Sequence edits in a minibinder against Coxiella burnetii CbuK_1603

The target was the nucleoid-associated protein CbuK_1603 from Coxiella burnetii.

Target sequence: MIGGKFNLGSLMKNAKKIQEMMQKAQDELAKIRVTGESGAGMVKLTMTAQHEVVEMNLDDELLKESKEVIEDLIKAALNDANQKILKITQEKMMSAGSLFGGNESDNEET

Starting minibinder sequence: GPEEEARNRENARLTEEIRQIARKAAAAMAKMPNLLKPSLRLYYLFFKYIHDQLRGFIERNPNLDPVVLQAIQDLMRELEAFMEQAQARMRQ

Co-folded model of the target and the binder:
């Protein structure tokens, strides 16, 4: 007899569910804020976990420095914020990834 | 005959389901240029999930019609390319 009836409907349903979870995780990241700092606090900036810079503050003493020093400290503050965001998003994305099978995490081969 | 017609209808249905999955993967891929590294990892896992499920489907159905099999294999190759692009960007 020709093989049984097959369809990919469960794959479509699970893919839709996973996409919805991905969108929800993205929306949650837009609400998370971190502060990046450099120069002993002379540069402070706030970024969302979606990498939108929403606030930047430069200490008045920093403005006395050369352009190159100011630019370096801004880059350092951005990199500091990015490292903090990386940690937060890795934890959140690992959590989302553990749900990919559509089954509970204890659905091991036995 | 009726048996051949039933097979043809099933093959057409499977091909349309594969096409729908391909459209969903392509829509996700279209979002990748605007994504940053943490989001890229989640999209990589999405492509990998679909790819691995399609591989399992082929393994469970060794007598697939060649047209259906080719459609699945074409989609799997696209997903492999999507995964590679996501990985390359995550390494930058």
């Amino acid at each position: 007899m020709i093989g049984g009836k097959f369809n990919l409907g469960s794959l479509m349903k699970n893919a839709k569910k996973i996409q919805e979870m991905m969108q929800k995780a993205q929306d949650e990241l837009a609400k998370i804020r971190v502060t990046g700092e450099s120069g002993a606090g002379m540069v402070k900036l706030t970024m969302t976990a979606q990498h939108e810079v929403v606030e930047m503050n430069l200490d008045d003493e920093l403005l006395k420095e050369s352009k190159e020093v100011i630019e370096d400290l801004i880059k350092a503050a951005l990199n500091d914020a990015n490292q903090k965001i990386l940690k937060i998003t890795q934890e959140k994305m690992m959590s989302a990834g553990s749900l990919f099978g559509g089954n509970e995490s204890d659905n091991e081969e036995t | 005959g009726p048996e051949e017609e039933a097979r043809n209808r099933e093959n057409a249905r499977l091909t349309e389901e594969i096409r729908q999955i391909a459209r969903k993967a392509a829509a996700a891929m279209a979002k990748m240029p605007n994504l940053l590294k943490p989001s890229l990892r989640l999209y990589y896992l999405f492509f990998k999930y679909i790819h691995d499920q399609l591989r399992g489907f082929i393994e469970r159905n060794p007598n697939l019609d060649p047209v259906v099999l080719q459609a699945i294999q074409d989609l799997m190759r696209e997903l492999e390319a999507f995964m590679e692009q996501a990985q390359a960007r995550m390494r930058q």

All structures and effects described here were predicted by a model, and none was tested in the laboratory.

The first variant carried Q20->E in binder helix 1 and was predicted to be probably deleterious relative to the starting design, which served as the reference until a variant improved on it. The edit added a negative charge with little change in size. Neither design had a reliable placement on the target, so no contact could account for the result.

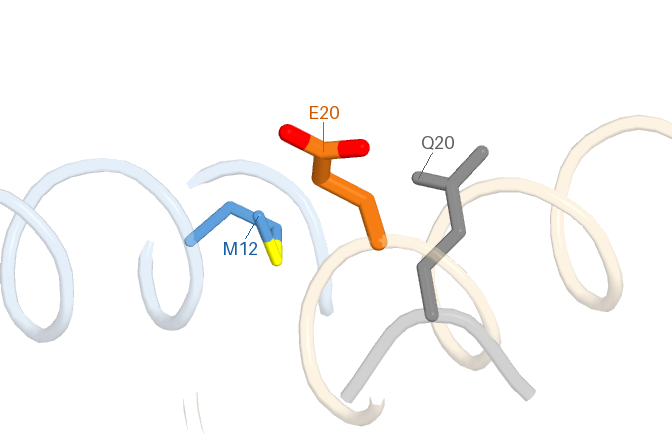
The binder edit Q20->E, with the old side chain in gray, the new one in orange and target M12 in blue. In every panel, a dashed line is a polar contact in that particular model; a bond that most other predictions lack is treated as absent in the text.

In the binder loop, L36->W was also predicted to be deleterious, though with some doubt. Tryptophan may have been too bulky, but the binding geometry was uncertain with either residue.

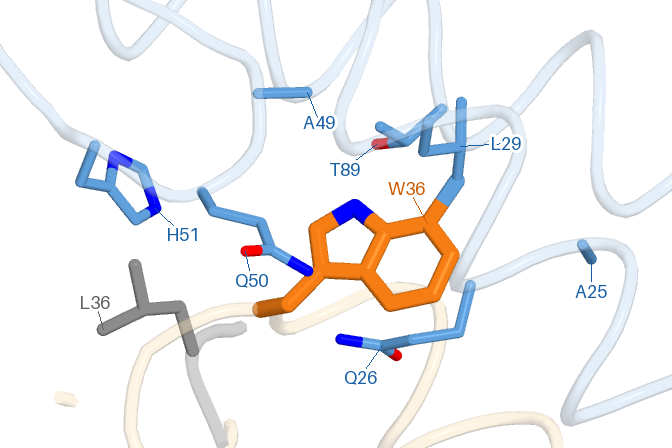
L36->W beside target residues including Q26, L29, H51 and T89.

The prediction for L45->I, in helix 2, was neutral. Moving the side-chain branch preserved size and hydrophobicity, and the binder still lacked a well-defined position.

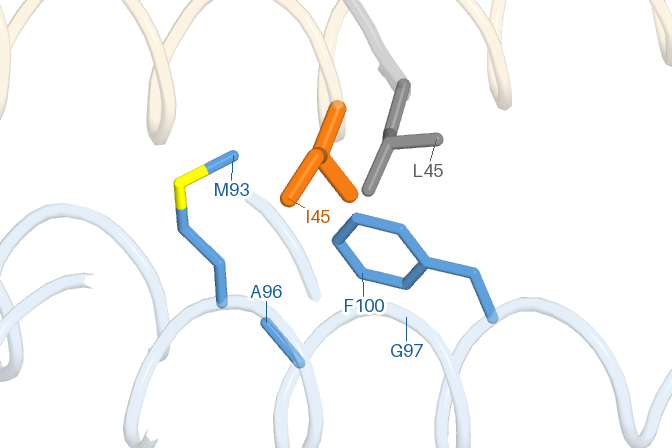
L45->I with target M93, A96, G97 and F100.

E17->Q, in helix 1, was likewise predicted to be neutral. Exchanging the carboxylate for an amide removed a charge without settling how the chains met.

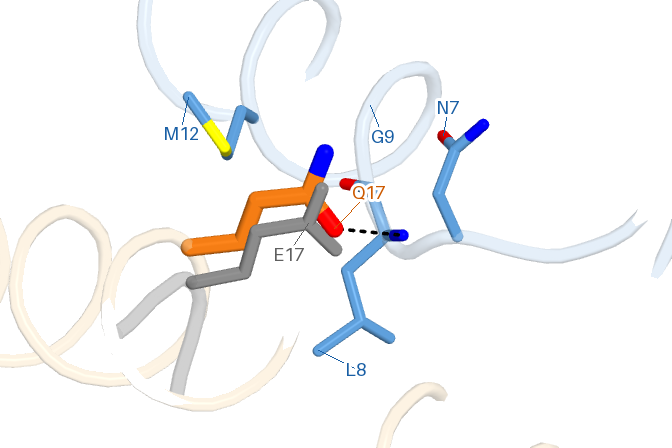
E17->Q with target N7, L8, G9 and M12.

The loop edit L36->S was predicted to be probably deleterious. Since both a larger and a smaller residue seemed to fare worse, leucine may have suited this background, although no dependable contacts supported that inference.

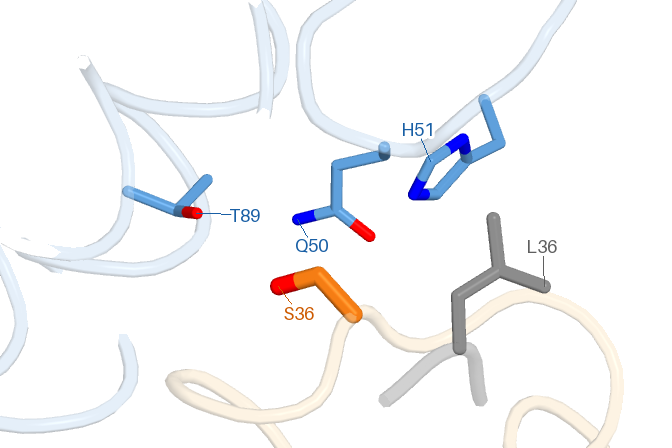
L36->S beside target Q50, H51 and T89.

For L42->F, in helix 2, the predicted effect was deleterious. A rigid aromatic ring may have fitted less well than leucine, but the complex was too uncertain to show why.

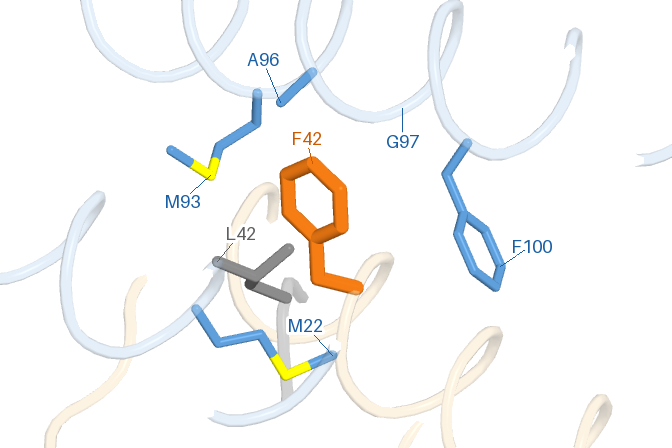
L42->F with target M22, M93, A96, G97 and F100.

Further along that helix, Y49->M was predicted to be deleterious as well. Methionine offered neither the ring nor the hydroxyl of tyrosine, and without a trustworthy pose the cost could not be assigned to either.

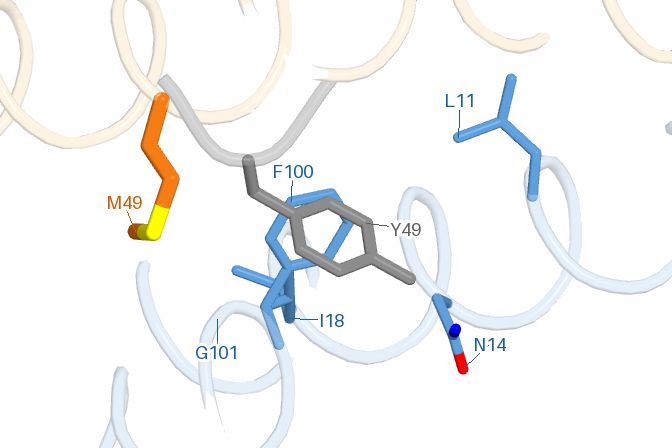
Y49->M with target L11, N14, I18, F100 and G101.

N61->L, in the loop after helix 2, gave a neutral prediction. A hydrocarbon side chain in place of the polar amide left the binding mode unresolved, and the starting design remained the reference.

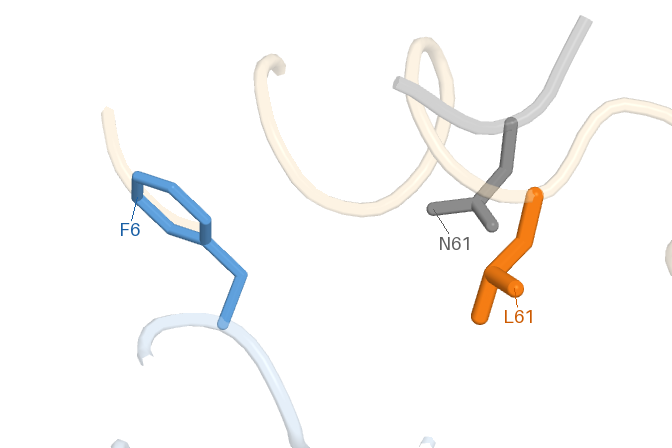
N61->L beside target F6.

K24->Q, in helix 1, was predicted to be beneficial and was carried forward. The binder now adopted a credible pose, in which its Q24 made a backbone hydrogen bond with target Q19. Removing a positive charge near target K16 may have helped, although the lysine had no reliable contacts for comparison.

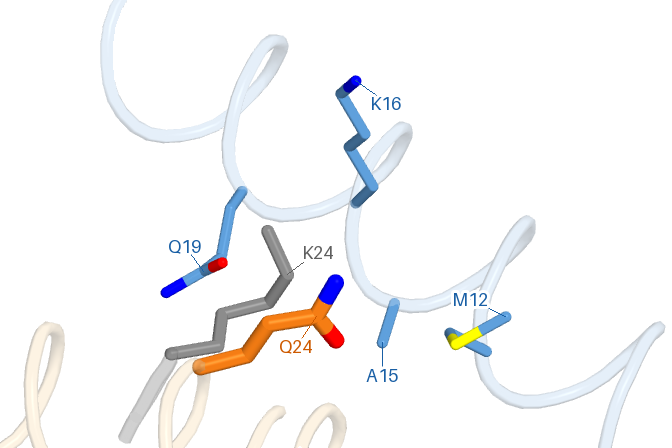
K24->Q with target M12, A15, K16 and Q19.

Against this new reference, I18->F in helix 1 was predicted to be neutral. Isoleucine had packed against target L8, which phenylalanine only grazed. Binder I21 took up packing on L8, and binder E17 gained packing and a hydrogen bond at the backbone of target G9. These gains may have offset the loss of the hydrogen bond from binder K31 to target Q23 and of the contact between binder F46 and target Q19.

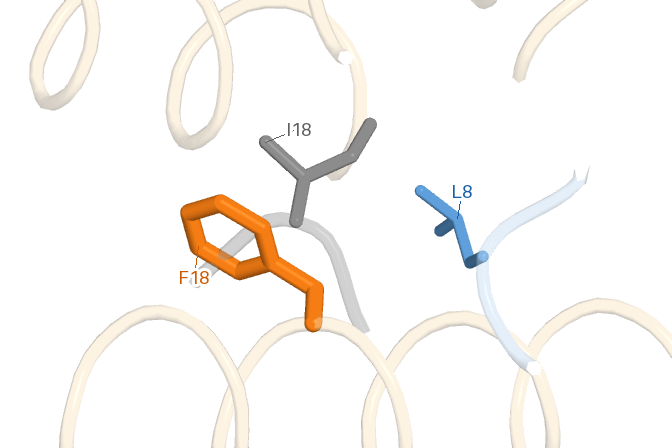
I18->F beside target L8.

The helix 2 edit L54->K was predicted to be strongly deleterious. Leucine had rested against target L11, whereas the lysine variant could no longer be placed with confidence. A likely reason was the cost of burying a charge against a hydrophobic side chain.

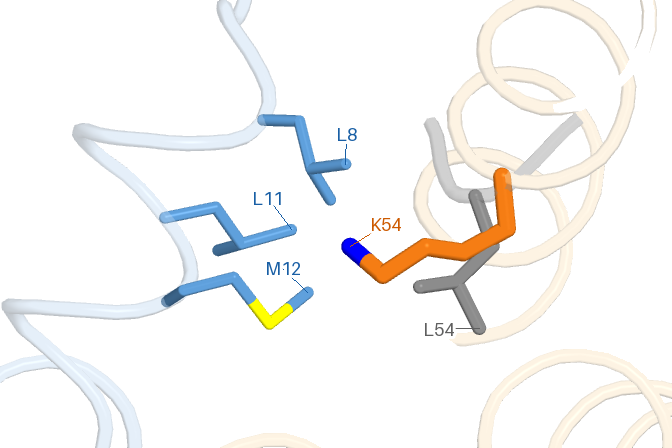
L54->K with target L8, L11 and M12, the old binder superimposed on the new pose.

D52->L, also in helix 2, had a deleterious predicted effect. Neither residue touched the target consistently. Elsewhere, binder L42 lost its packing on target M93, while binder E17, Q24 and K31 gained contacts with target G9, A15 and Q23, respectively. These mixed changes did not explain the result; a position outside the interface may simply have been better served by a polar residue.

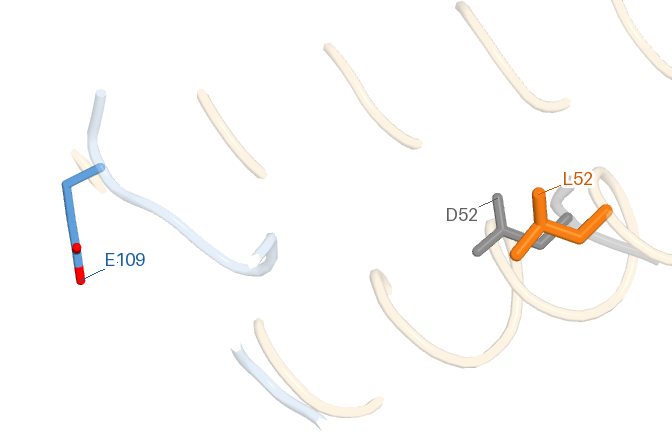
D52->L with target E109.

Shortening a helix 1 side chain by E17->D was predicted to be neutral. Aspartate kept the contact with target L8 and added one with M12. Other gains included a salt bridge from binder R41 to target E108, while binder L42 again left target M93. As with glutamine earlier, position 17 appeared tolerant of conservative polar changes.

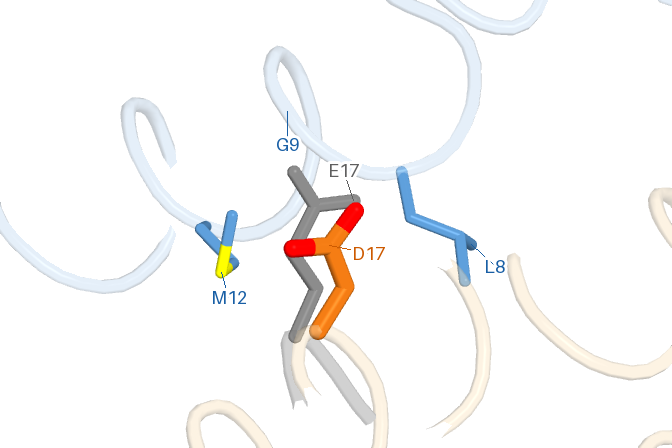
E17->D with target L8, G9 and M12.

M32->N, in the loop between helices 1 and 2, was predicted to be beneficial, and this variant became the reference. Neither side chain held a steady contact with the target, but the pose shifted. Binder N11 came to lie against target L8, and binder L14 against G9 and M12, while binder Q20, I21 and K31 lost contacts with target M12, L11 and Q23, respectively. The benefit was presumably indirect, perhaps because asparagine suited the loop better than hydrophobic methionine.

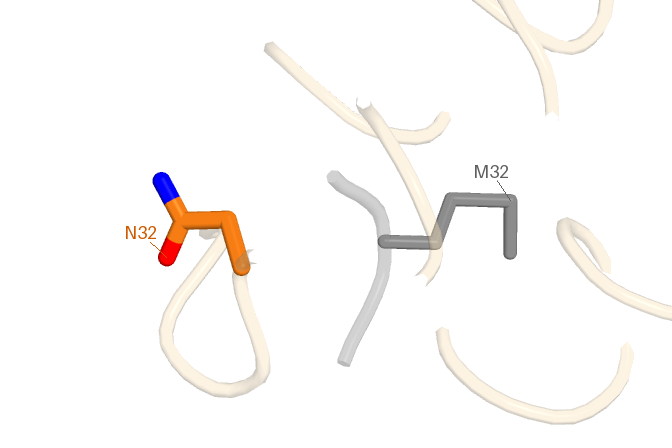
M32->N, with the old binder superimposed on the new pose and no target residue near enough to draw.

In helix 2, Q53->H was predicted to be neutral. Histidine retained the packing on target L11, and also lay against target K5 and hydrogen-bonded to its backbone. Binder I50 gained contact with target L11, and binder R60 with target I2. The added contacts brought no evident advantage, and the edit was not retained.

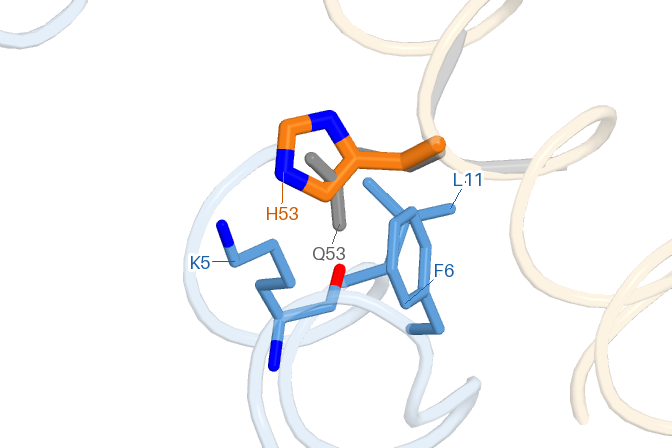
Q53->H with target K5, F6 and L11.

L36->S was then made again, now alongside Q24 and N32, and was predicted to be neutral. Leucine had packed against target H51, I85, L86 and T89, whereas serine hydrogen-bonded to T89. Binder N34 gained packing and a backbone hydrogen bond with target H51, and binder S39 lost contact with target M93. The new polar interactions may have compensated for the lost packing in this background. The reference kept leucine.

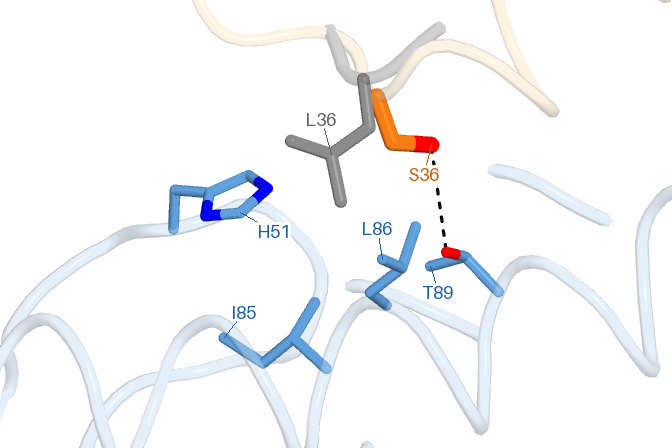
L36->S with target H51, I85, L86 and T89.

Near the start of helix 2, S39->L was predicted to be slightly deleterious. Serine had hydrogen-bonded to target Q26 and packed against M93; leucine packed against both, and binder Y43 took over hydrogen bonding to Q26. Despite some other gains, binder L36 and P38 lost contact with target L86, and P38 also with Q90, suggesting that the larger side chain displaced its neighbours.

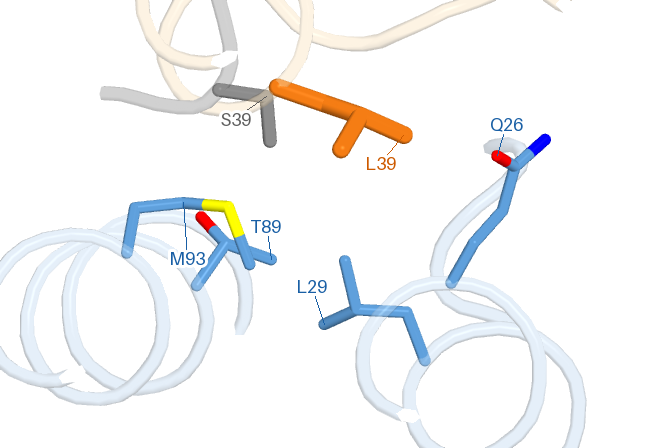
S39->L with target Q26, L29, T89 and M93.

At the same position, S39->T was predicted to be slightly beneficial and was kept. Threonine lacked the hydrogen bond that serine had made and only brushed target Q26, T89 and M93, so direct contacts did not explain the gain. One added methyl group may have been accommodated where the bulk of leucine was not.

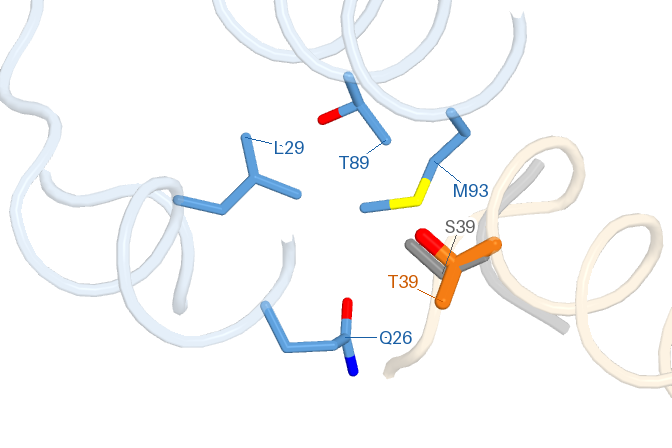
S39->T with target Q26, L29, T89 and M93.

The best design overall combined K24->Q, M32->N and S39->T. Together these edits were predicted to be strongly beneficial relative to the start, although the interface was modelled with only moderate confidence.

Final minibinder sequence: GPEEEARNRENARLTEEIRQIARQAAAAMAKNPNLLKPTLRLYYLFFKYIHDQLRGFIERNPNLDPVVLQAIQDLMRELEAFMEQAQARMRQ

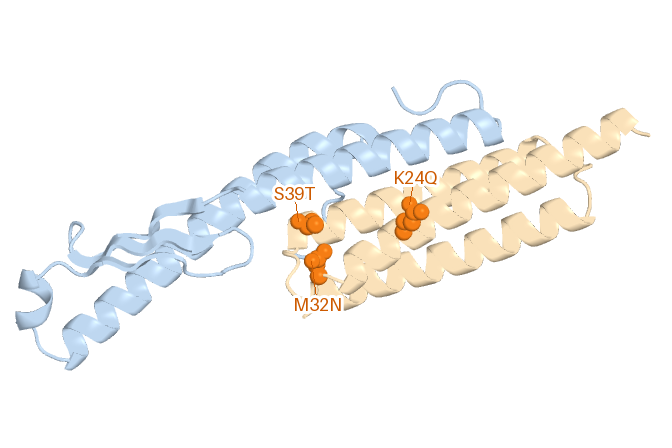
The final complex, with the target in pale blue, the binder in pale orange and the side chains that differ from the start as orange spheres.

Taken together, the predictions favored a largely hydrophobic face spread over two binder helices. In helix 1, L14, I18 and I21 covered the target helix around L8, L11, M12 and A15. In helix 2, L42, L45, F46 and Y49 met a surface that included target I18, M22, M93 and F100, while binder L54 and F57 lay against target L11 and L8, respectively. Binder L36 and P38 extended the packing to target L86 and T89. Polar contacts supplemented this face, with hydrogen bonds from binder Q24 to target Q19 and from binder Y49 to target N14, and a salt bridge from binder R41 to target E104.

At individual binder positions, the predictions favored a neutral amide over lysine at 24, asparagine over methionine at 32, and a small hydroxyl-bearing residue at 39. They also favored leucine over phenylalanine at 42 and tyrosine over methionine at 49, though both comparisons preceded a reliable pose. They argued most strongly against replacing the hydrophobic residue at 54 with lysine, plainly against leucine in place of the aspartate at 52, and tentatively against glutamate at 20 or tryptophan at 36. Extra contacts alone were a poor guide to predicted binding.